# Reshaping a minibinder against Lipoprotein

The target was Lipoprotein, possibly a single domain of it: MKLFAAAGLMALTLVGCGSAPTQQDNYMDASFELCNTEVKVYSVSDDGRVRIVCADGSKFALRSEATLETMRNINADYCSGEGLSKFNESQRYYQFRCKSGETISINK

The minibinder started from this sequence: QSFSELMREIERMSPEEAFAQLSEEDRRLYDELVAAAGDDREAFMQRAFQLSVEHGITRETFLLLRHLYFSRLAEQQQ

A model of the two together, with the target as the first chain:
């Protein structure tokens, strides 16, 4: 029915009409993508760490915008694309849980 | 429906179609947000996102509001 796959990131940025996405834009989109439900908590600490809590209790703590791409890769590689219900980034490792209930820790 | 699919669907709408999707309450909200922010994109986006977190505005409504506002800004820059 809908054959209009976006032309990747270019199509997304064109909606902004000459504006590049800001870091805030990317975190806002990520919050909605990660939660699939309402976002109940969103905070950014002074050192740039981000905390997101979803209405269903899913929780995400990441240390930088670059972590978003890592989370997408983890979702694809470990969660079969079904999504994360928990993610916690420390200095040395990622700890995460798929919506399928697996809890995994890997070195960065 | 994934967030990416929803976003692409809404971004293909005309401004008229997007406005029609909003409830009467959300249409009034849009007008108030535009009146407060004017052309200040960051002010509009921050306030709309705050409403989604604090007051349960759906991600669909947030995307509709954003699409309308960006379409308005684009038309003004022509």
């Amino acid at each position: 029915m809908k054959l209009f796959a976006a032309a990747g990131l270019m199509a997304l940025t064109l909606v902004g009409c000459g504006s590049a996405p800001t870091q805030q834009d990317n975190y806002m989109d990520a919050s909605f993508e990660l939660c699939n439900t309402e976002v109940k908590v969103y905070s950014v600490s002074d050192d740039g760490r981000v905390r997101i809590v979803c209405a269903d209790g899913s929780k995400f703590a990441l240390r930088s915008e670059a972590t978003l791409e890592t989370m997408r890769n983890i979702n694809a590689d470990y969660c079969s694309g079904e999504g994360l219900s928990k993610f916690n980034e420390s200095q040395r490792y990622y700890q995460f849980r798929c919506k399928s209930g697996e809890t995994i820790s890997i070195n960065k | 429906q994934s967030f990416s699919e929803l976003m692409r669907e809404i971004e293909r709408m005309s401004p008229e179609e997007a406005f029609a999707q909003l409830s009467e309450e959300d249409r009034r909200l849009y007008d108030e947000l535009v009146a407060a922010a004017g052309d200040d994109r960051e002010a509009f986006m921050q306030r709309a996102f705050q409403l989604s977190v604090e007051h349960g505005i759906t991600r669909e409504t947030f995307l509709l509001l954003r699409h309308l506002y960006f379409s308005r800004l684009a038309e003004q820059q022509q």

All structures and outcomes here were predicted by computation, and none was measured in an experiment.

## 1. Met7Ala/Val53Ile

The first mutant, Met7Ala/Val53Ile, was predicted to be tolerated, so the starting design remained the parent, our best design so far. In the binder's first helix, Met7 had rested against target Leu12, and the shorter alanine gave up that contact. In helix 4, isoleucine met target Val39 just as valine had. Binder Arg59 also lost its hydrogen bond to target Asn36. Either these differences mattered little, or gains and losses cancelled.

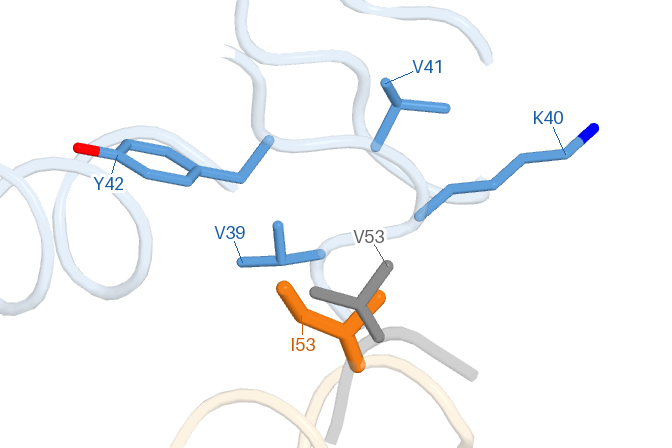
Val53Ile beside target Val39, Lys40, Val41 and Tyr42, with the old side chain gray, the new one orange and target residues blue. Here and below, any dashes link polar atoms that lie close in one sampled model; the text follows the consensus of the predictions, so the two can differ.

## 2. Arg66Gln

Arg66Gln was predicted to be severely damaging. From helix 5, the parent's arginine had formed a salt bridge with Asp29 on a target helix, and the mutant could no longer be placed reliably on the target. Glutamine can donate hydrogen bonds but carries no charge, so we may infer that Asp29 needed a positive partner.

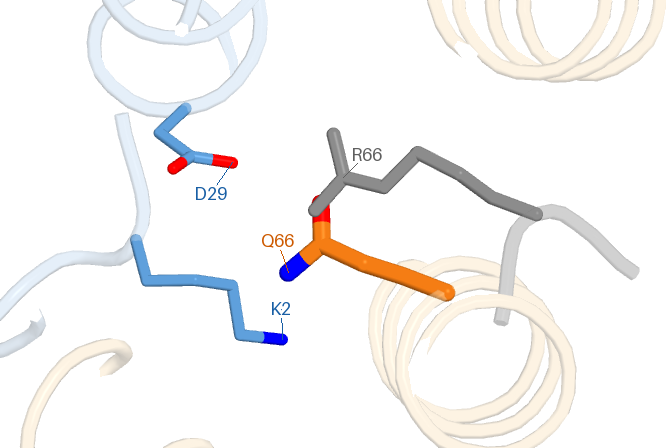
Arg66Gln, shown with target Lys2 and Asp29.

## 3. Phe3Leu/Arg8Val

The pair Phe3Leu/Arg8Val was predicted to be highly damaging and gave no dependable pose. Both positions lay in helix 1, where Phe3 had covered target Asp29, Phe32 and Glu33, while Arg8 had no regular partner. Losing the broad aromatic ring was the likelier cause, although valine, a poor helix former, may have contributed.

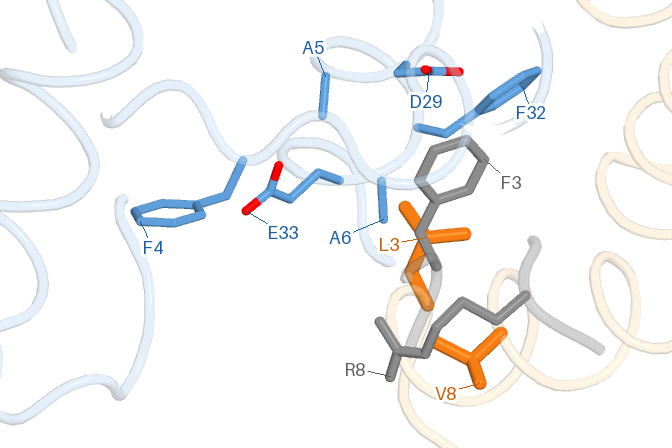
Phe3Leu/Arg8Val with target Phe4, Ala5, Ala6, Asp29, Phe32 and Glu33.

## 4. Ser4Lys/Val53Ile

Ser4Lys/Val53Ile was predicted to be advantageous and became the parent. Where Ser4 in helix 1 had made no lasting contact, the longer lysine lay against target Glu33 and formed a salt bridge with it, despite the nearby positive charge of target Arg72. Binder Ile53 kept valine's contact with target Val39. The new charge pair offered a tempting explanation, but neither substitution was tried alone.

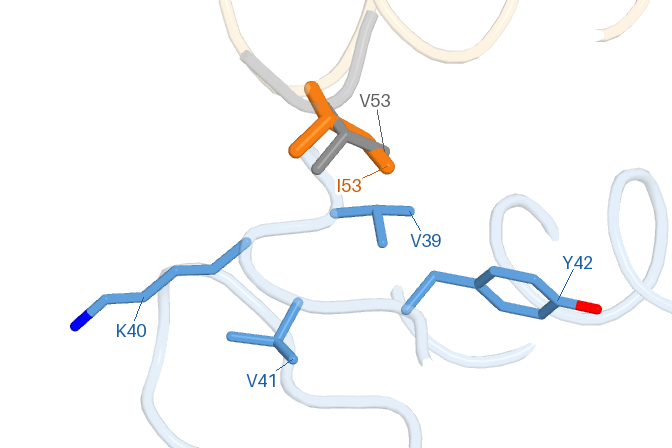
Val53Ile with target Val39, Lys40, Val41 and Tyr42.

## 5. Ile57Leu

A loop substitution, Ile57Leu, was predicted to be advantageous and was carried forward. Isoleucine had made no persistent contact, and leucine only brushed target Phe32 and Glu38. Notice, though, that the binder shifted, and its Ile53 now reached target Lys40 as well. Moving the side chain's branch point may have let the binder settle better against the target strand.

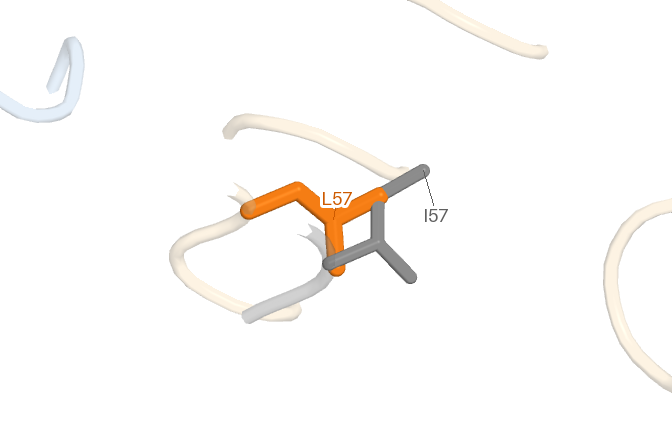
Ile57Leu, with no target residue near enough to draw.

## 6. Phe3Met/Glu11Leu/Phe49Tyr

Phe3Met/Glu11Leu/Phe49Tyr was predicted to be severely damaging, and no reliable complex emerged. Binder Glu11 had no stable contact in this parent, but both phenylalanines touched target Phe32, and Phe49 in helix 4 also met target Met28, Ser31 and Tyr42. Removing one ring and adding a hydroxyl to the other could each have disturbed this largely nonpolar cluster.

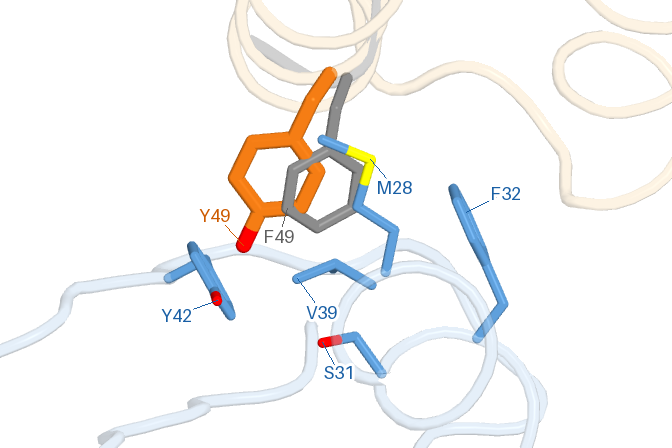
Phe49Tyr, overlaid on the parent's pose, with target Met28, Ser31, Phe32, Val39 and Tyr42.

## 7. Phe3Lys/Arg41Leu

Together, Phe3Lys/Arg41Leu were predicted to be very damaging, leaving the binder's position uncertain. You might expect lysine to suit position 3, next to target Asp29 and Glu33, but it could not offer a flat ring to target Phe32. Binder Arg41, in helix 4, only grazed target Ser19 in this parent. Suspicion therefore fell on position 3, without excluding the lost arginine.

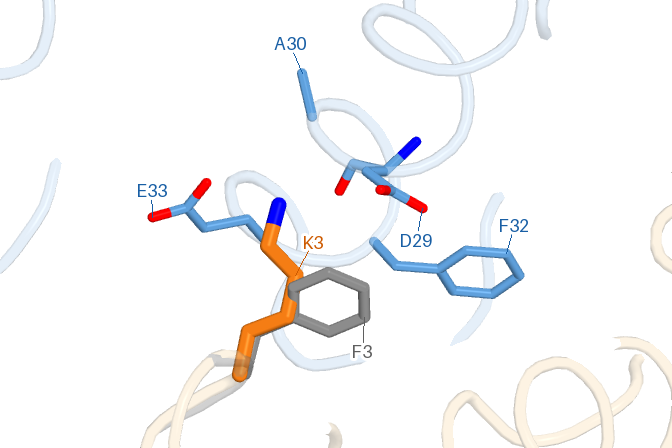
Phe3Lys, overlaid on the parent's pose, with target Asp29, Ala30, Phe32 and Glu33.

## 8. Arg41Gln/Ile53Trp/Arg59Leu

The mutant Arg41Gln/Ile53Trp/Arg59Leu was predicted to be strongly damaging and had no well-defined pose. Binder Ile53 had fitted against target Val39 and Lys40, where tryptophan may have been too bulky. In helix 5, Arg59 had leaned on target Phe32 and donated a hydrogen bond to target Asn36, something a leucine side chain cannot do. With binder Arg41 changed too, the blame could not be divided.

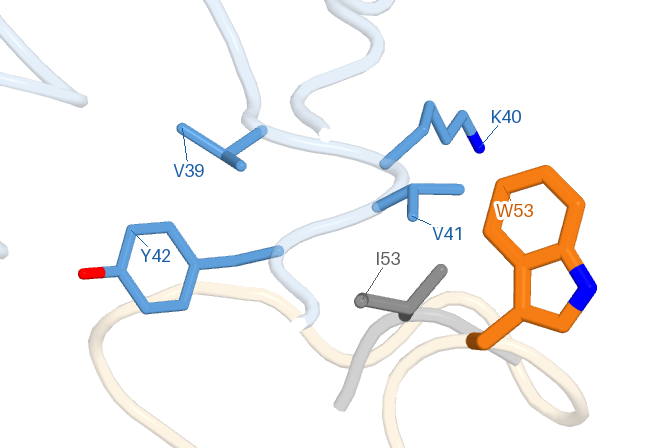
Ile53Trp beside target Val39, Lys40, Val41 and Tyr42.

## 9. Arg8Glu/Leu51Ile

Arg8Glu/Leu51Ile was predicted to be tolerated, and the parent stayed as it was. Neither position 8 in helix 1 nor position 51 in helix 4 consistently touched the target, before or after. That was probably why even a charge reversal made so little difference.

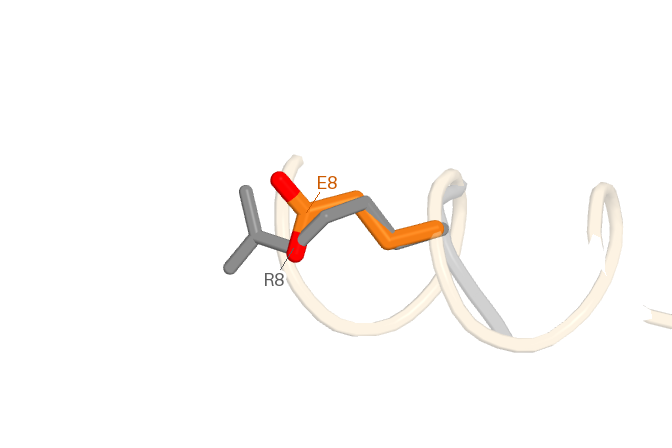
Arg8Glu, with no target residue within drawing range.

## 10. Phe49Tyr/Ile53Val/Arg66Ala

Phe49Tyr/Ile53Val/Arg66Ala was predicted to be severely damaging, with no trustworthy placement on the target. Alanine could not keep the salt bridge to target Asp29, valine shortened the side chain facing target Val39 and Lys40, and tyrosine added a polar group to the ring beside target Met28 and Phe32. Mutant 2 suggested that the lost charge might have been enough by itself.

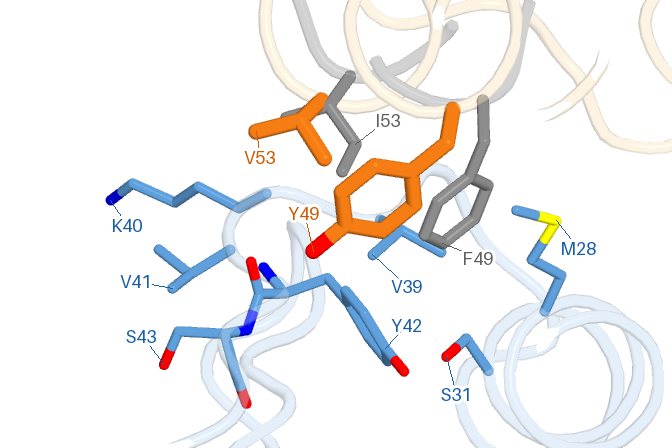
Phe49Tyr/Ile53Val, overlaid on the parent's pose, with target Met28, Ser31, Val39, Lys40, Val41, Tyr42 and Ser43.

## 11. Glu11Val/Glu42His/Phe62Asp

The combination Glu11Val/Glu42His/Phe62Asp was predicted to be highly damaging, and its binding geometry was unresolved. Binder Glu11 had no regular partner, and Glu42 merely skimmed target Thr22. Phe62 in helix 5, however, had pressed against target Phe32. Putting a small, charged aspartate against that ring seemed the most costly of the substitutions, though it was not isolated.

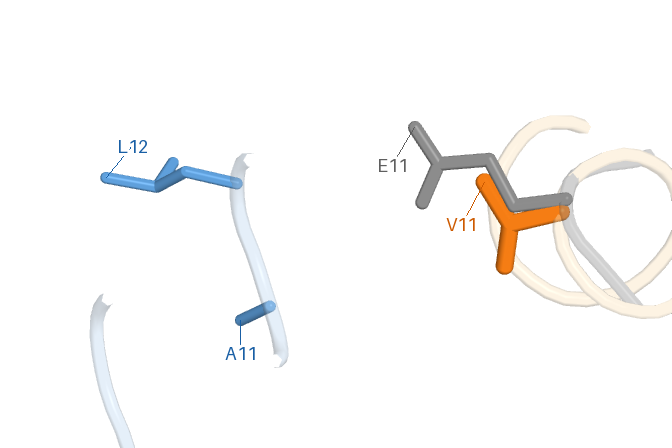
Glu11Val, overlaid on the parent's pose, with target Ala11 and Leu12.

## 12. Met7Lys/His55Arg/Arg66Gln

Met7Lys/His55Arg/Arg66Gln was predicted to be advantageous, and all three substitutions passed into the parent. Binder Met7 had only brushed target Asp29, whereas Lys7 formed a salt bridge with it. Gln66 offered the same aspartate a hydrogen bond in place of arginine's salt bridge. Position 55 in helix 4 stayed without a firm contact, while binder Ser52 came to rest on target Phe32.

Recall how badly Arg66Gln fared alone. A reasonable reading was that Asp29 needed a positive neighbor, which helix 1 could supply in place of helix 5.

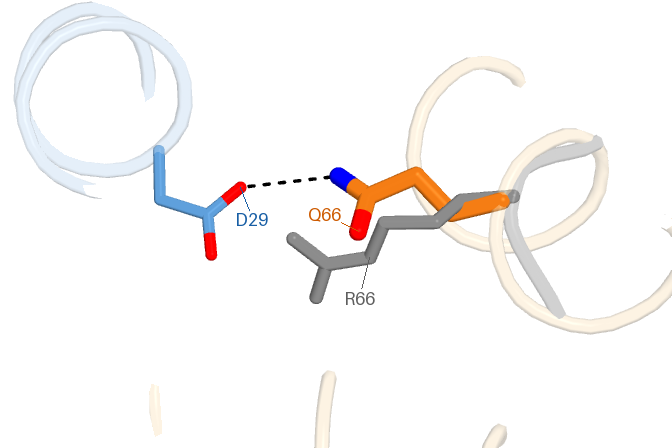
Arg66Gln and target Asp29, with the previous binder overlaid on the new pose.

## 13. Phe49Tyr/Leu63Val

Phe49Tyr/Leu63Val was predicted to be damaging. Tyrosine kept the ring's contacts with target Met28, Phe32 and Tyr42 and hydrogen-bonded to target Ser31, while valine in helix 5 lost leucine's light touch on target Asp29.

The binder also moved. Its Arg41 gained a hydrogen bond to the backbone of target Ala20, and its Arg59 reached target Thr37 and Glu38. In exchange, binder Gln46 and Gln66 lost hydrogen bonds to target Gln24 and Asp29, respectively, and binder Ser52 left target Phe32. The new contacts apparently did not repay the rearrangement.

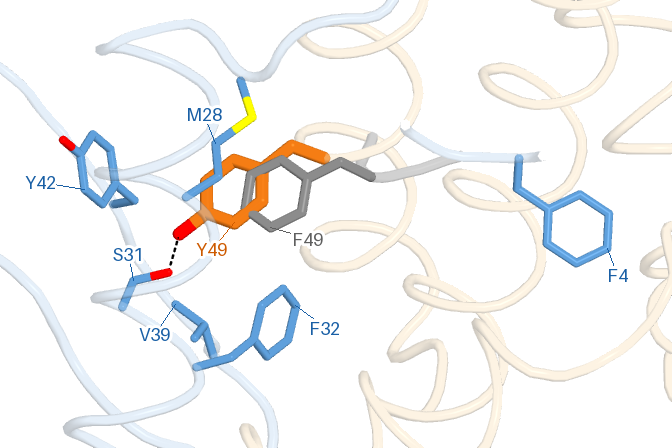
Phe49Tyr among target Phe4, Met28, Ser31, Phe32, Val39 and Tyr42.

## 14. Gly56Trp

On its own, Gly56Trp was predicted to be damaging. This loop glycine had scarcely reached target Glu38, and tryptophan lay against it, so the contacts did not explain the decline. Perhaps the loop relied on a backbone shape that glycine adopts more easily.

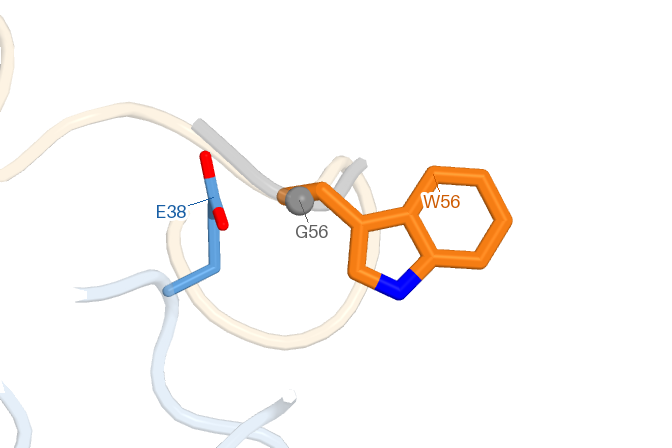
Gly56Trp next to target Glu38.

## 15. Ser52Ile

Ser52Ile, in helix 4, was predicted to be severely damaging. Both side chains touched target Phe32, but the mutant lost the hydrogen bonds from binder Gln46 to target Gln24 and from binder Gln66 to target Asp29. A hydrophobic residue may look attractive beside a ring, yet here its branched bulk may have wedged the surfaces slightly apart.

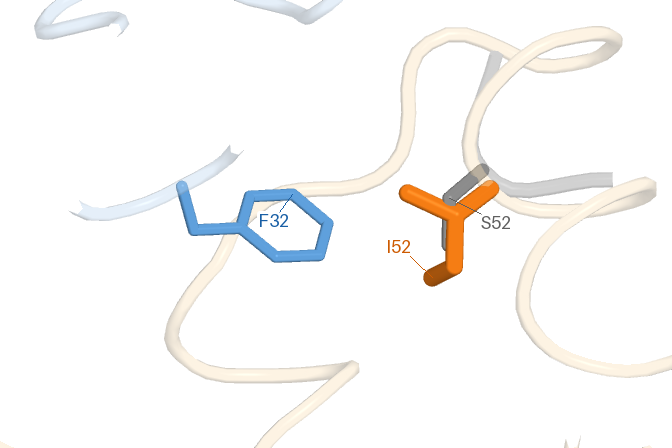
Ser52Ile next to target Phe32.

## 16. Arg59Lys/Phe62Thr/Leu63Ala

The helix 5 substitutions Arg59Lys/Phe62Thr/Leu63Ala were predicted to be very damaging and yielded no convincing pose. In the parent, Arg59 had lain on target Phe32, Phe62 had met target Met28 and Phe32, and Leu63 had grazed target Asp29. Each replacement was smaller, so together they probably stripped away too much of the surface that cradled the target helix.

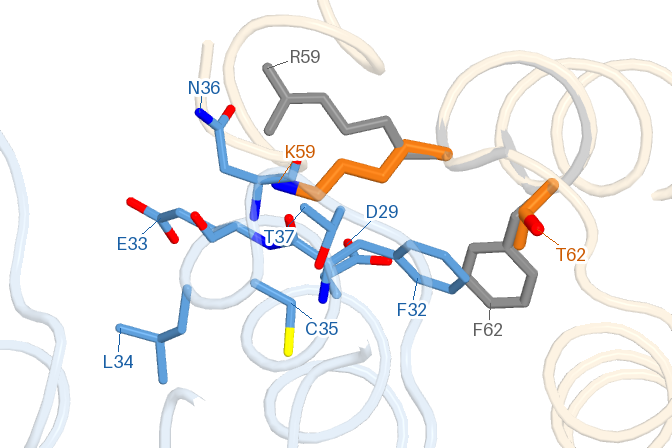
Arg59Lys/Phe62Thr, overlaid on the parent's pose, with target Asp29, Phe32, Glu33, Leu34, Cys35, Asn36 and Thr37.

## 17. Ala37His/Leu51Ile

Ala37His/Leu51Ile was predicted to be advantageous and gave us a new parent. Neither position, in helices 3 and 4 respectively, held a target contact before or after. Elsewhere, binder Arg41 gained hydrogen bonds to the backbone of target Gly18 and Ala20, while binder Ser52 slipped off target Phe32. Any benefit was presumably indirect, and the contacts did not reveal which substitution produced it.

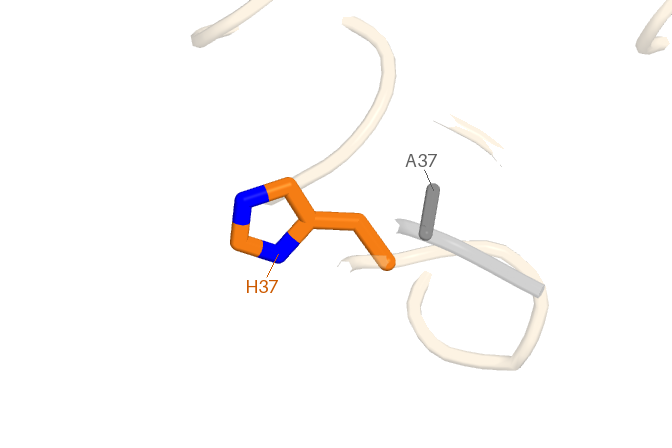
Ala37His, with no target residue close enough to show.

## 18. Arg59Lys/Phe70Tyr

Arg59Lys/Phe70Tyr, both in helix 5, was predicted to be damaging. Lysine stayed against target Phe32 but traded arginine's hydrogen bond to target Asn36 for bonds to the backbone of target Phe32 and Cys35. Binder Phe70 had lightly touched target Ser19 and Asp25, and tyrosine hydrogen-bonded to the latter. Meanwhile, binder Arg41 lost its bond to target Gly18. The original bonds may have been worth more than their replacements.

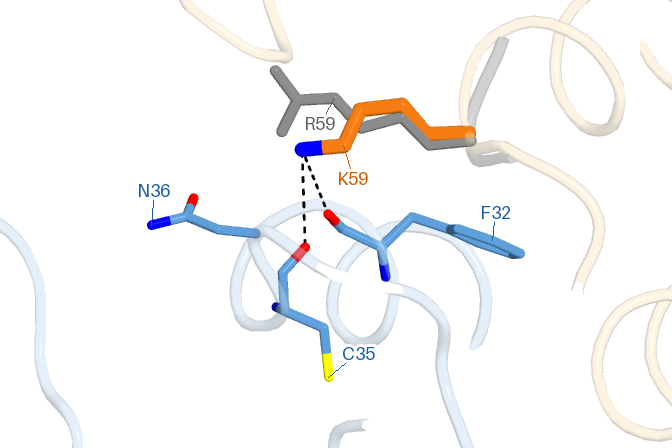
Arg59Lys with target Phe32, Cys35 and Asn36.

## 19. Leu57Ala/Phe70Tyr

The pair Leu57Ala/Phe70Tyr was predicted to be damaging, so the parent stood. Alanine kept a faint contact with target Phe32 but no longer reached Glu38, and tyrosine this time only skimmed target Asp25. Farther away, binder Arg41 released the backbone of target Gly18 and Ala20, and binder Met45 came off target Met28. These peripheral positions may have helped seat the rest of the interface.

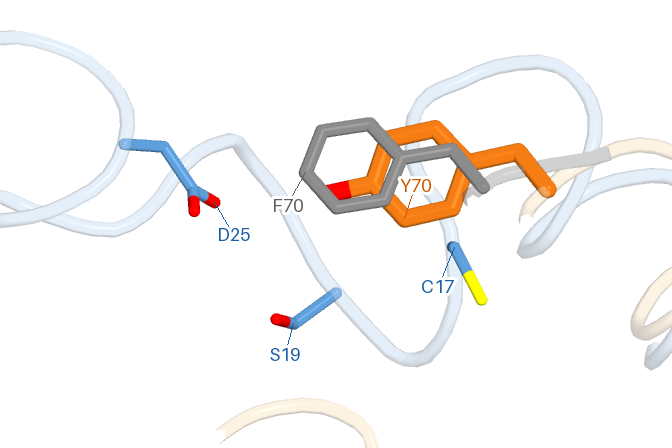
Phe70Tyr with target Cys17, Ser19 and Asp25.

## What the predictions favored

The best design overall was mutant 17, predicted to be far better than the start. It carried Ser4Lys/Met7Lys/Ala37His/Leu51Ile/Val53Ile/His55Arg/Ile57Leu/Arg66Gln, and its interface was modelled with confidence.

Its sequence was: QSFKELKREIERMSPEEAFAQLSEEDRRLYDELVAAHGDDREAFMQRAFQISIERGLTRETFLLLQHLYFSRLAEQQQ

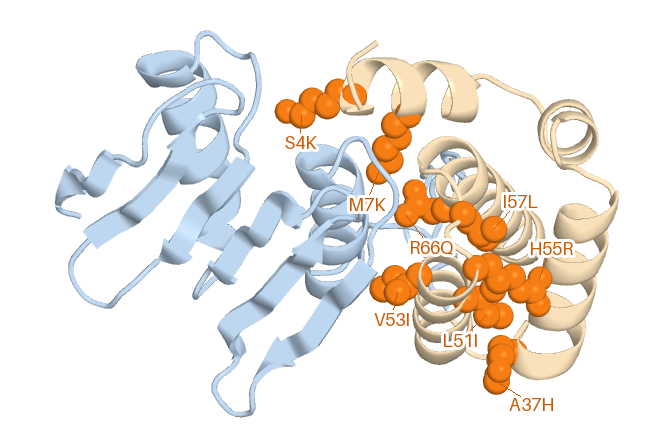
The whole final complex, with the target pale blue, the binder pale orange and side chains that differ from the start as orange spheres.

So what did this target want? Above all, the predictions favored aromatic and nonpolar side chains around its Met28 and Phe32. The binder supplied phenylalanines at 3, 49 and 62, supported by Met45, while its Ile53 extended the packing to target Val39 and Lys40.

Around that center, they favored a positive partner for target Asp29, either binder Arg66 or Lys7 accompanied by a hydrogen bond from Gln66. The best design also kept two arginines in play. Arg59 lay on target Phe32 and bonded to Asn36, and Arg41 paired with target Asp25 while holding the backbone of Gly18 and Ala20. In the binder's loop, glycine was preferred at 56 and leucine at 57.

The predictions argued against leaving target Asp29 without a countercharge, and against bulky replacements at binder positions 52 and 56. Every mutant that replaced binder Phe3, Phe62, Arg41 or Arg59, or put tyrosine at 49 or 70, also fared worse, although always alongside other substitutions. On the whole, they favored preserving the aromatic center and tuning the charges and shapes around its edge.